User: A phenylalanine sits in a loop beside the helices that form this site on a DUF1801 domain-containing protein from Rasiella rasia. The target sequence is: MNPAEQYILEKPEPFRSMLLEVQVYIEQTLPDFDLLYKWRLPIYYSEDCPICYLNVTKGYLDVCFWARTAFNVHLDVLIAEKRKFVKSLRYYKPEDIDGKILIECLEEAYRTKTKGFTAG

The starting nanobody is: QVQLQESGGGLVQAGGSLRLSCAASGRTFSRYAMGWFRKAPGKEREFVAAISRNGGSTYYADSVKGRFAFSRDNAKNTVYLQMNSLKPEDTAVYYCVAAPLLLLILGRPDFGVYWGQGTQVTVSS

The predicted pose of the binder on its target:
Amino acid sequence: MNPAEQYILEKPEPFRSMLLEVQVYIEQTLPDFDLLYKWRLPIYYSEDCPICYLNVTKGYLDVCFWARTAFNVHLDVLIAEKRKFVKSLRYYKPEDIDGKILIECLEEAYRTKTKGFTAG
Amino acid sequence: QVQLQESGGGLVQAGGSLRLSCAASGRTFSRYAMGWFRKAPGKEREFVAAISRNGGSTYYADSVKGRFAFSRDNAKNTVYLQMNSLKPEDTAVYYCVAAPLLLLILGRPDFGVYWGQGTQVTVSS
């Protein structure tokens, strides 16, 4: 079993179910993808470009995008905190998952993708 | 959307073999892991097998390990379940499912999944 999938299986509810729902959105949205495991987190790549990673912390699930300079949707909803190249959608409960916003962020991350982990 | 059509079911003697096929139409087939579930009368639907998107990993219920082999041909948008050494307890309607792999393995393809119509497999003693 892929270590990224093992990470998801090991999470307590409701976060395991939330991760599974997010996987559906990601895998239906990206034209192609690979699910890798780096820095102890599941990371989706497309065309060798990192798109997003999934991080369950105490109390929430972050869907974290490498938000390159050209990334320009939903900036009012995305959380950056002190992270320079990462913006996230943060979900505390299953009802927080807005599929339309998630899909649009995934499409933008795909459109602006680069092979590196920096702003581009 | 994906539409799935199973074929290859039928009546077979115990110890015999069948090969089920599931053909996909619509969206790109290669986006999905694929699974087989079965439903026998009076029983809950149960997981039979799953295969990853690229065919690199296969998973089986304990009851079918060593007897069933799951494969996929992404160029033909088709998956195959080779069922050998069939037993009367394998009698069921077999459903092809397209979903993310973990939903299949956990036996919980609740949403965002596509189901076929089912094909009957009957194993006589």

How do they meet?

Reply: All structures and binding effects here come from calculation rather than experiment. Numbering is sequential along each chain. The binder's CDR3 lays Pro100, Leu102, Leu103, Leu106 and Phe111 against a largely hydrophobic helical surface that includes target Leu9, Leu20 and Val24. In CDR2, Arg53 reaches the target's loop phenylalanine, Phe33.

User: What does L102W do in the first trial?

Reply: Predicted binding is much weaker. Binder Leu102 nestles among target Met1, Glu5, Ile8, Leu9 and Leu20, whereas the tryptophan variant has no reliable placement. Its rigid double ring is probably too large for this space.

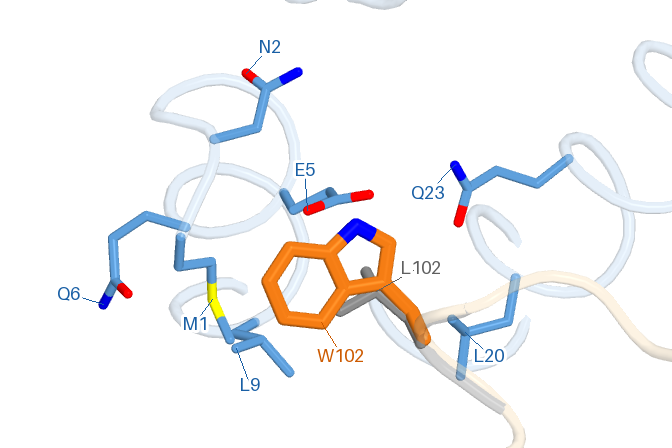
L102W overlaid on the earlier pose near target Met1, Glu5, Leu9 and Leu20, with the old side chain gray, the new one orange and target residues blue. Dashes in these pictures mark polar contacts in a single prediction; only those that persist from model to model count as bonds in the text.

User: And Y32H, in CDR1?

Reply: The modelled interface improves. Tyrosine has no lasting contact, but the smaller histidine rests against target Phe33. Binder Arg31 also gains a salt bridge to target Asp34, while binder Thr28 and Leu101 meet target Pro31 and Glu5, respectively. Histidine may let CDR1 settle closer. Y32H joins the running best.

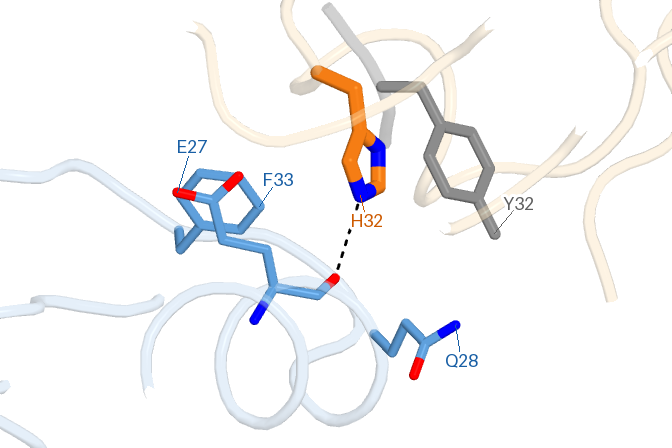
Y32H with target Glu27, Gln28 and Phe33.

User: What about L103D?

Reply: It is predicted to bind far worse. Binder Leu103 covers target Leu20 and Val24, which aspartate only grazes. Other CDR3 residues pick up contact with Leu20, but a short, charged side chain seems poorly suited to this greasy patch.

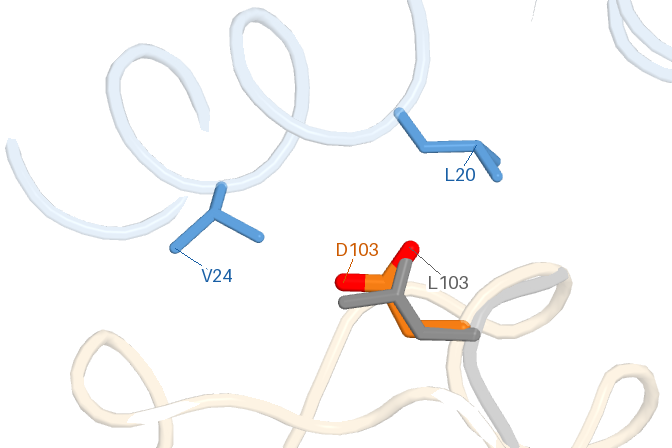
L103D with target Leu20 and Val24.

User: How does P100I/L103Y fare?

Reply: The modelled interface deteriorates sharply. In the running best, Pro100 lies against target Gln23, Val24 and Glu27, beside the patch under Leu103. The variant finds no dependable pose. Losing proline's rigidity or adding tyrosine's bulk could each be responsible.

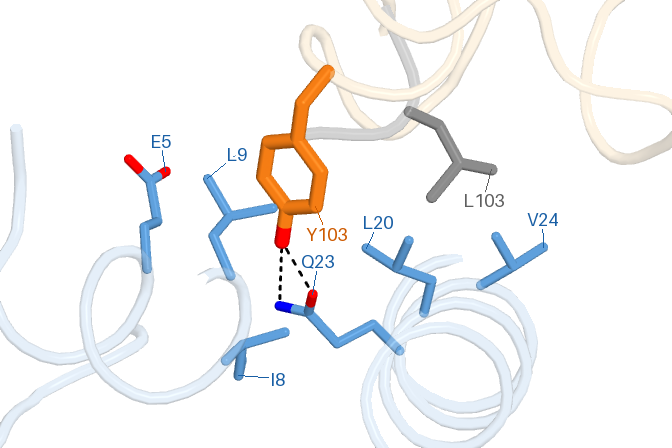
L103Y, from P100I/L103Y, with target residues including Leu9, Leu20 and Val24.

User: Suppose the substitutions are Y59E/V113F.

Reply: Predicted binding is far weaker. In CDR2, glutamate loses Tyr59's faint touch on target Met1. In CDR3, Val113 skims target Val24 and Gln28, and phenylalanine skims only Gln28. Binder Thr28 also leaves target Pro31. These small shifts do not explain so large a drop.

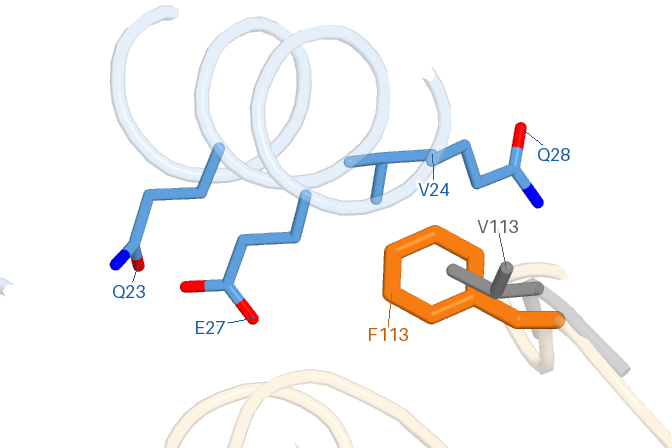
V113F, from Y59E/V113F, with target Gln23, Val24, Glu27 and Gln28.

User: What happens with L102S?

Reply: The design is predicted to bind worse. Of leucine's partners, serine keeps only target Leu9, and binder Leu103 slips off target Leu20. Taken with the tryptophan result, this suggests the space needs filling by a hydrophobic side chain of moderate size.

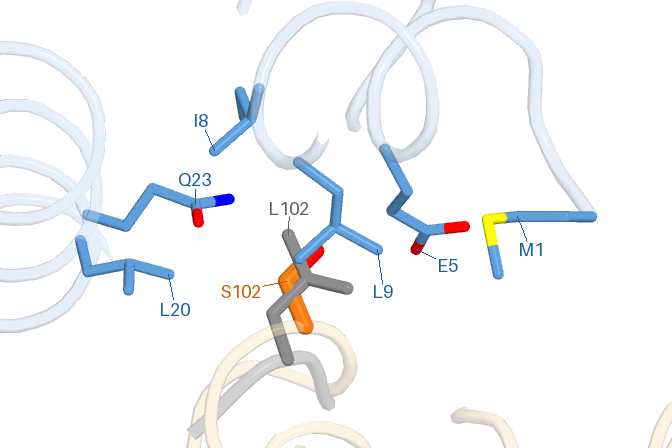
L102S with target Met1, Glu5, Ile8, Leu9, Leu20 and Gln23.

User: And R27L, in CDR1?

Reply: Predicted binding is weaker. Neither arginine nor leucine holds a steady contact here, yet binder Thr28 and Leu101 let go of target Pro31 and Glu5. The effect may be indirect, through the shape of CDR1.

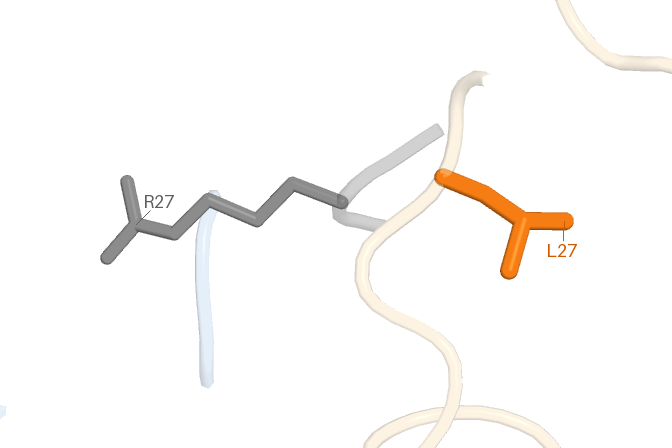
R27L, with the old binder overlaid on the new pose and no target residue near enough to draw.

User: What does the charge reversal R108D do?

Reply: The modelled interface deteriorates. Arg108 in CDR3 hydrogen-bonds to target Ser17, while aspartate makes no stable contact, perhaps because it is too short. Binder Thr28 and Leu103 also lose their hold on target Pro31 and Leu20.

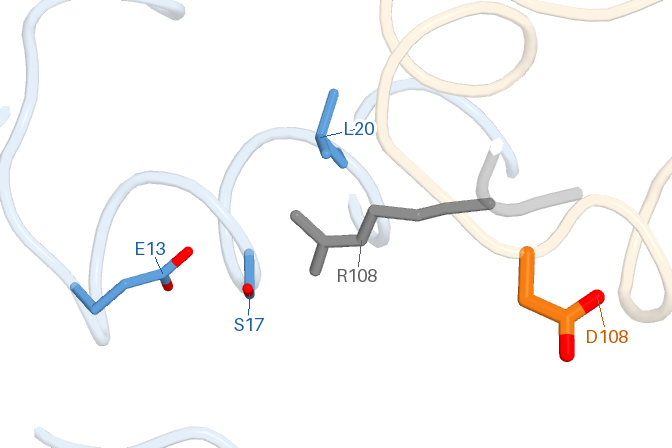
R108D with target Glu13, Ser17 and Leu20.

User: How about S57D/F111R?

Reply: This pair is predicted to bind better. In CDR2, Ser57 has no steady partner, but aspartate hydrogen-bonds to the backbone of target Met1. In CDR3, Phe111 by now only brushes target Val24, whereas arginine forms a salt bridge with target Glu21 and a hydrogen bond to Tyr25.

Binder Arg27 also engages target Pro31 and the Leu30 backbone, although Thr28 leaves Pro31 and binder Arg53 loses a salt bridge to target Asp34. Either substitution could account for the gain, and both enter the running best.

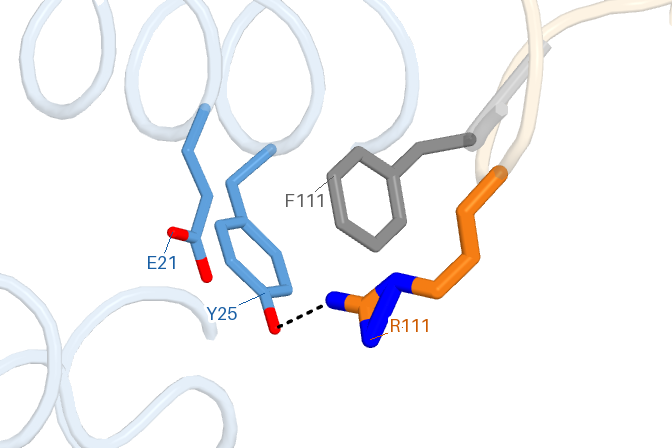
F111R, from S57D/F111R, with target Glu21 and Tyr25.

User: What comes of H32F/R108Y?

Reply: Predicted binding is weaker. Unlike His32, phenylalanine misses target Phe33 and only grazes Glu27, while tyrosine gives up Arg108's bond to target Ser17. Binder Asp57 loses its bond to target Met1 too. Both swaps remove contacts, so the cost cannot be assigned to just one.

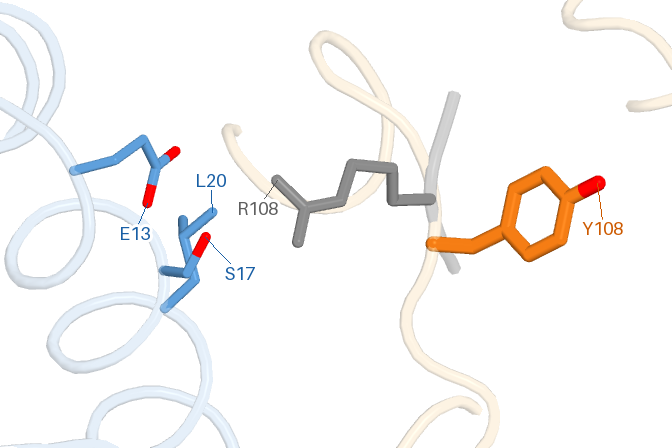
R108Y, from H32F/R108Y, with target Glu13, Ser17 and Leu20.

User: And removing a side chain with R53G?

Reply: The modelled interface improves. At this stage binder Arg53 only skims target Asn2, Phe33 and Leu35, and glycine has no steady contact. Binder Arg27 and Arg31 lose packing against target Pro31 and Asp32, so the contacts do not explain the gain. Shedding a long, flexible side chain with little to hold may help. R53G is carried forward.

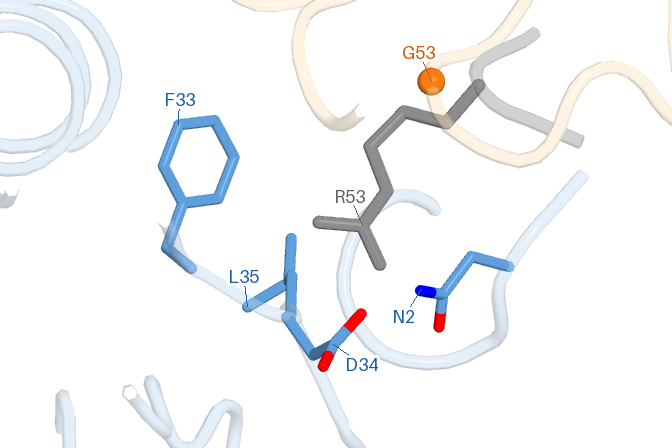
R53G with target Asn2, Phe33, Asp34 and Leu35.

User: What does A99T do in CDR3?

Reply: It is predicted to bind worse. Alanine lightly touches target Glu27, and threonine adds only a glancing contact with Val24. The cause is unclear, though a branched side chain might crowd the loop.

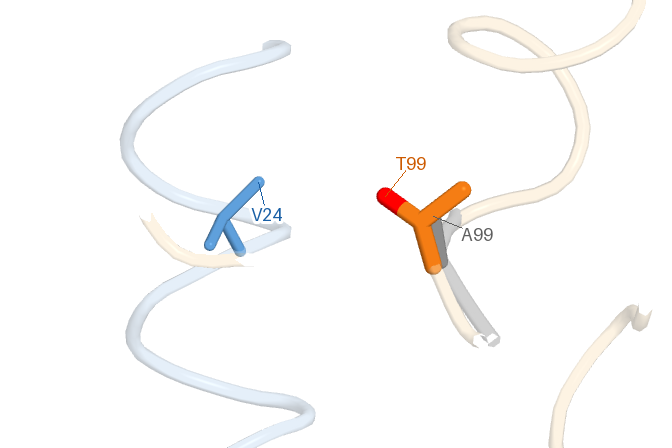
A99T with target Val24.

User: How does L103F compare?

Reply: Predicted binding is weaker. In the running best, Leu103 rests on target Leu20, and phenylalanine reaches both Leu20 and Val24, so wider contact is not enough. Since aspartate also loses here, leucine's shape probably matters along with its hydrophobicity.

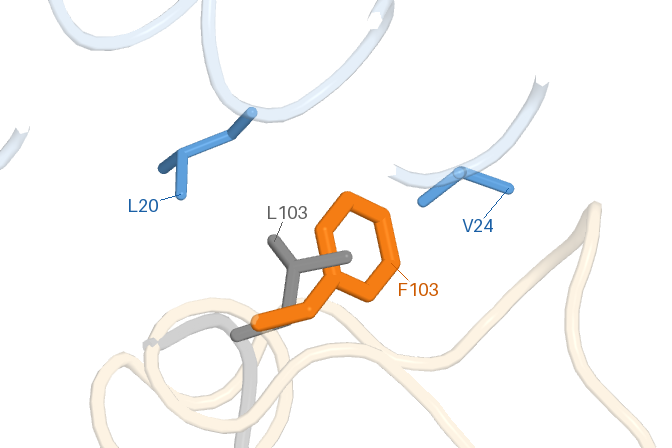
L103F with target Leu20 and Val24.

User: What about R27Y/P100A?

Reply: The modelled interface deteriorates greatly. Binder Arg27 now hydrogen-bonds to the backbone of target Gln28, Leu30 and Pro31, and tyrosine keeps none of this. Alanine retains target Gln23 but loses proline's contact with Val24 and Glu27. Binder His32 and Gly112 also lose hydrogen bonds to target Glu27 and Gln28. Either substitution could drive the loss.

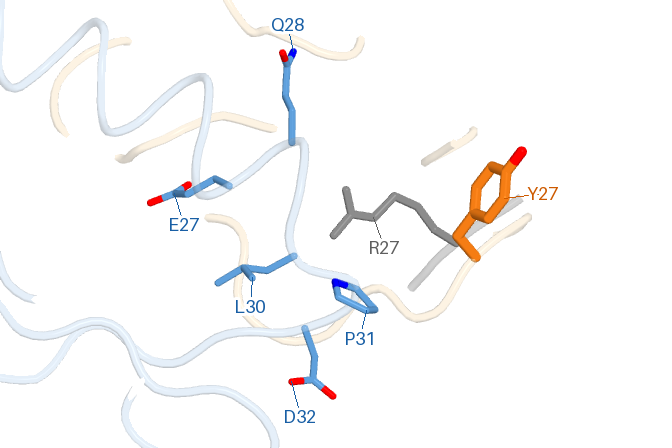
R27Y, from R27Y/P100A, with target Glu27, Gln28, Leu30, Pro31 and Asp32.

User: And L102K/Y114N?

Reply: The pair is predicted to bind much worse. Binder Leu102 normally fills its hydrophobic space and Tyr114 leans on target Gln28, but this variant cannot be placed with confidence. Burying lysine's charge is a plausible cause, though the asparagine may contribute.

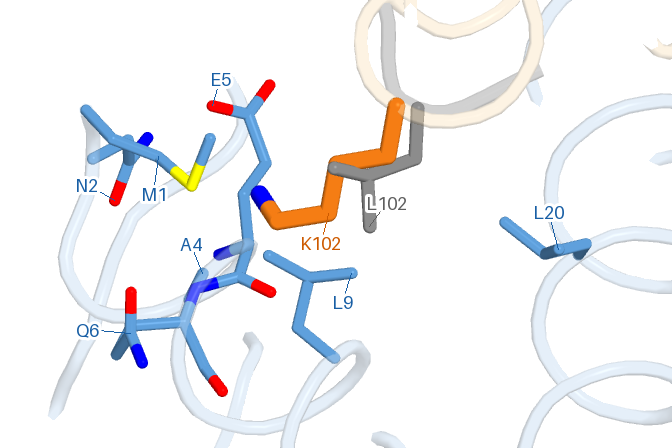
L102K, from L102K/Y114N, overlaid on the earlier pose near target Met1, Glu5, Leu9 and Leu20.

User: What does G112Y do?

Reply: Predicted binding is essentially unchanged. The binder hydrogen-bonds to target Gln28 through its backbone here, which tyrosine does as well as glycine. Binder Asp57 loses its bond to target Met1 without evident cost. The running best keeps glycine.

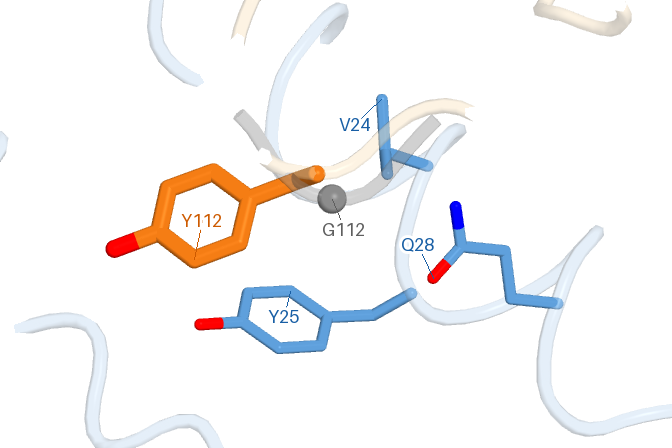
G112Y with target Val24, Tyr25 and Gln28.

User: Which design is best overall?

Reply: The one carrying Y32H/R53G/S57D/F111R, which has a confidently modelled interface and is predicted to bind far better than the start. Its sequence is: QVQLQESGGGLVQAGGSLRLSCAASGRTFSRHAMGWFRKAPGKEREFVAAISGNGGDTYYADSVKGRFAFSRDNAKNTVYLQMNSLKPEDTAVYYCVAAPLLLLILGRPDRGVYWGQGTQVTVSS

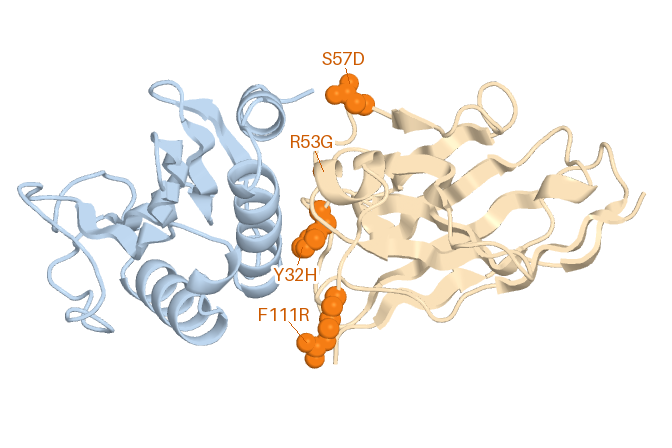
The final complex, with the target pale blue, the binder pale orange and side chains that differ from the start as orange spheres.

User: So what does this target want from a binder?

Reply: The predictions favor a closely fitted hydrophobic CDR3, with leucine at 102 among target Met1, Glu5, Ile8, Leu9 and Leu20, and leucine at 103 on Leu20. Binder Leu101 and Leu106 extend this surface. Pro100 lies over target Gln23, Val24 and Glu27, though it is only ever replaced alongside another residue.

Around that core, they favor polar partners: Arg27 for the backbone of the target's loop, Arg31 for target Asp34, His32 for target Phe33 and the Glu27 backbone, and Arg108 for target Ser17. Asp57 and Arg111 are supported only as a pair, and Arg111's salt bridge is not among the final design's main contacts. Position 53 does better as glycine than arginine, while 112 binds through its backbone and tolerates tyrosine.

The predictions argue against aromatic bulk or charge at 102 and 103, shrinking 102 to serine, enlarging 99 to threonine, and giving up the arginines at 27 and 108.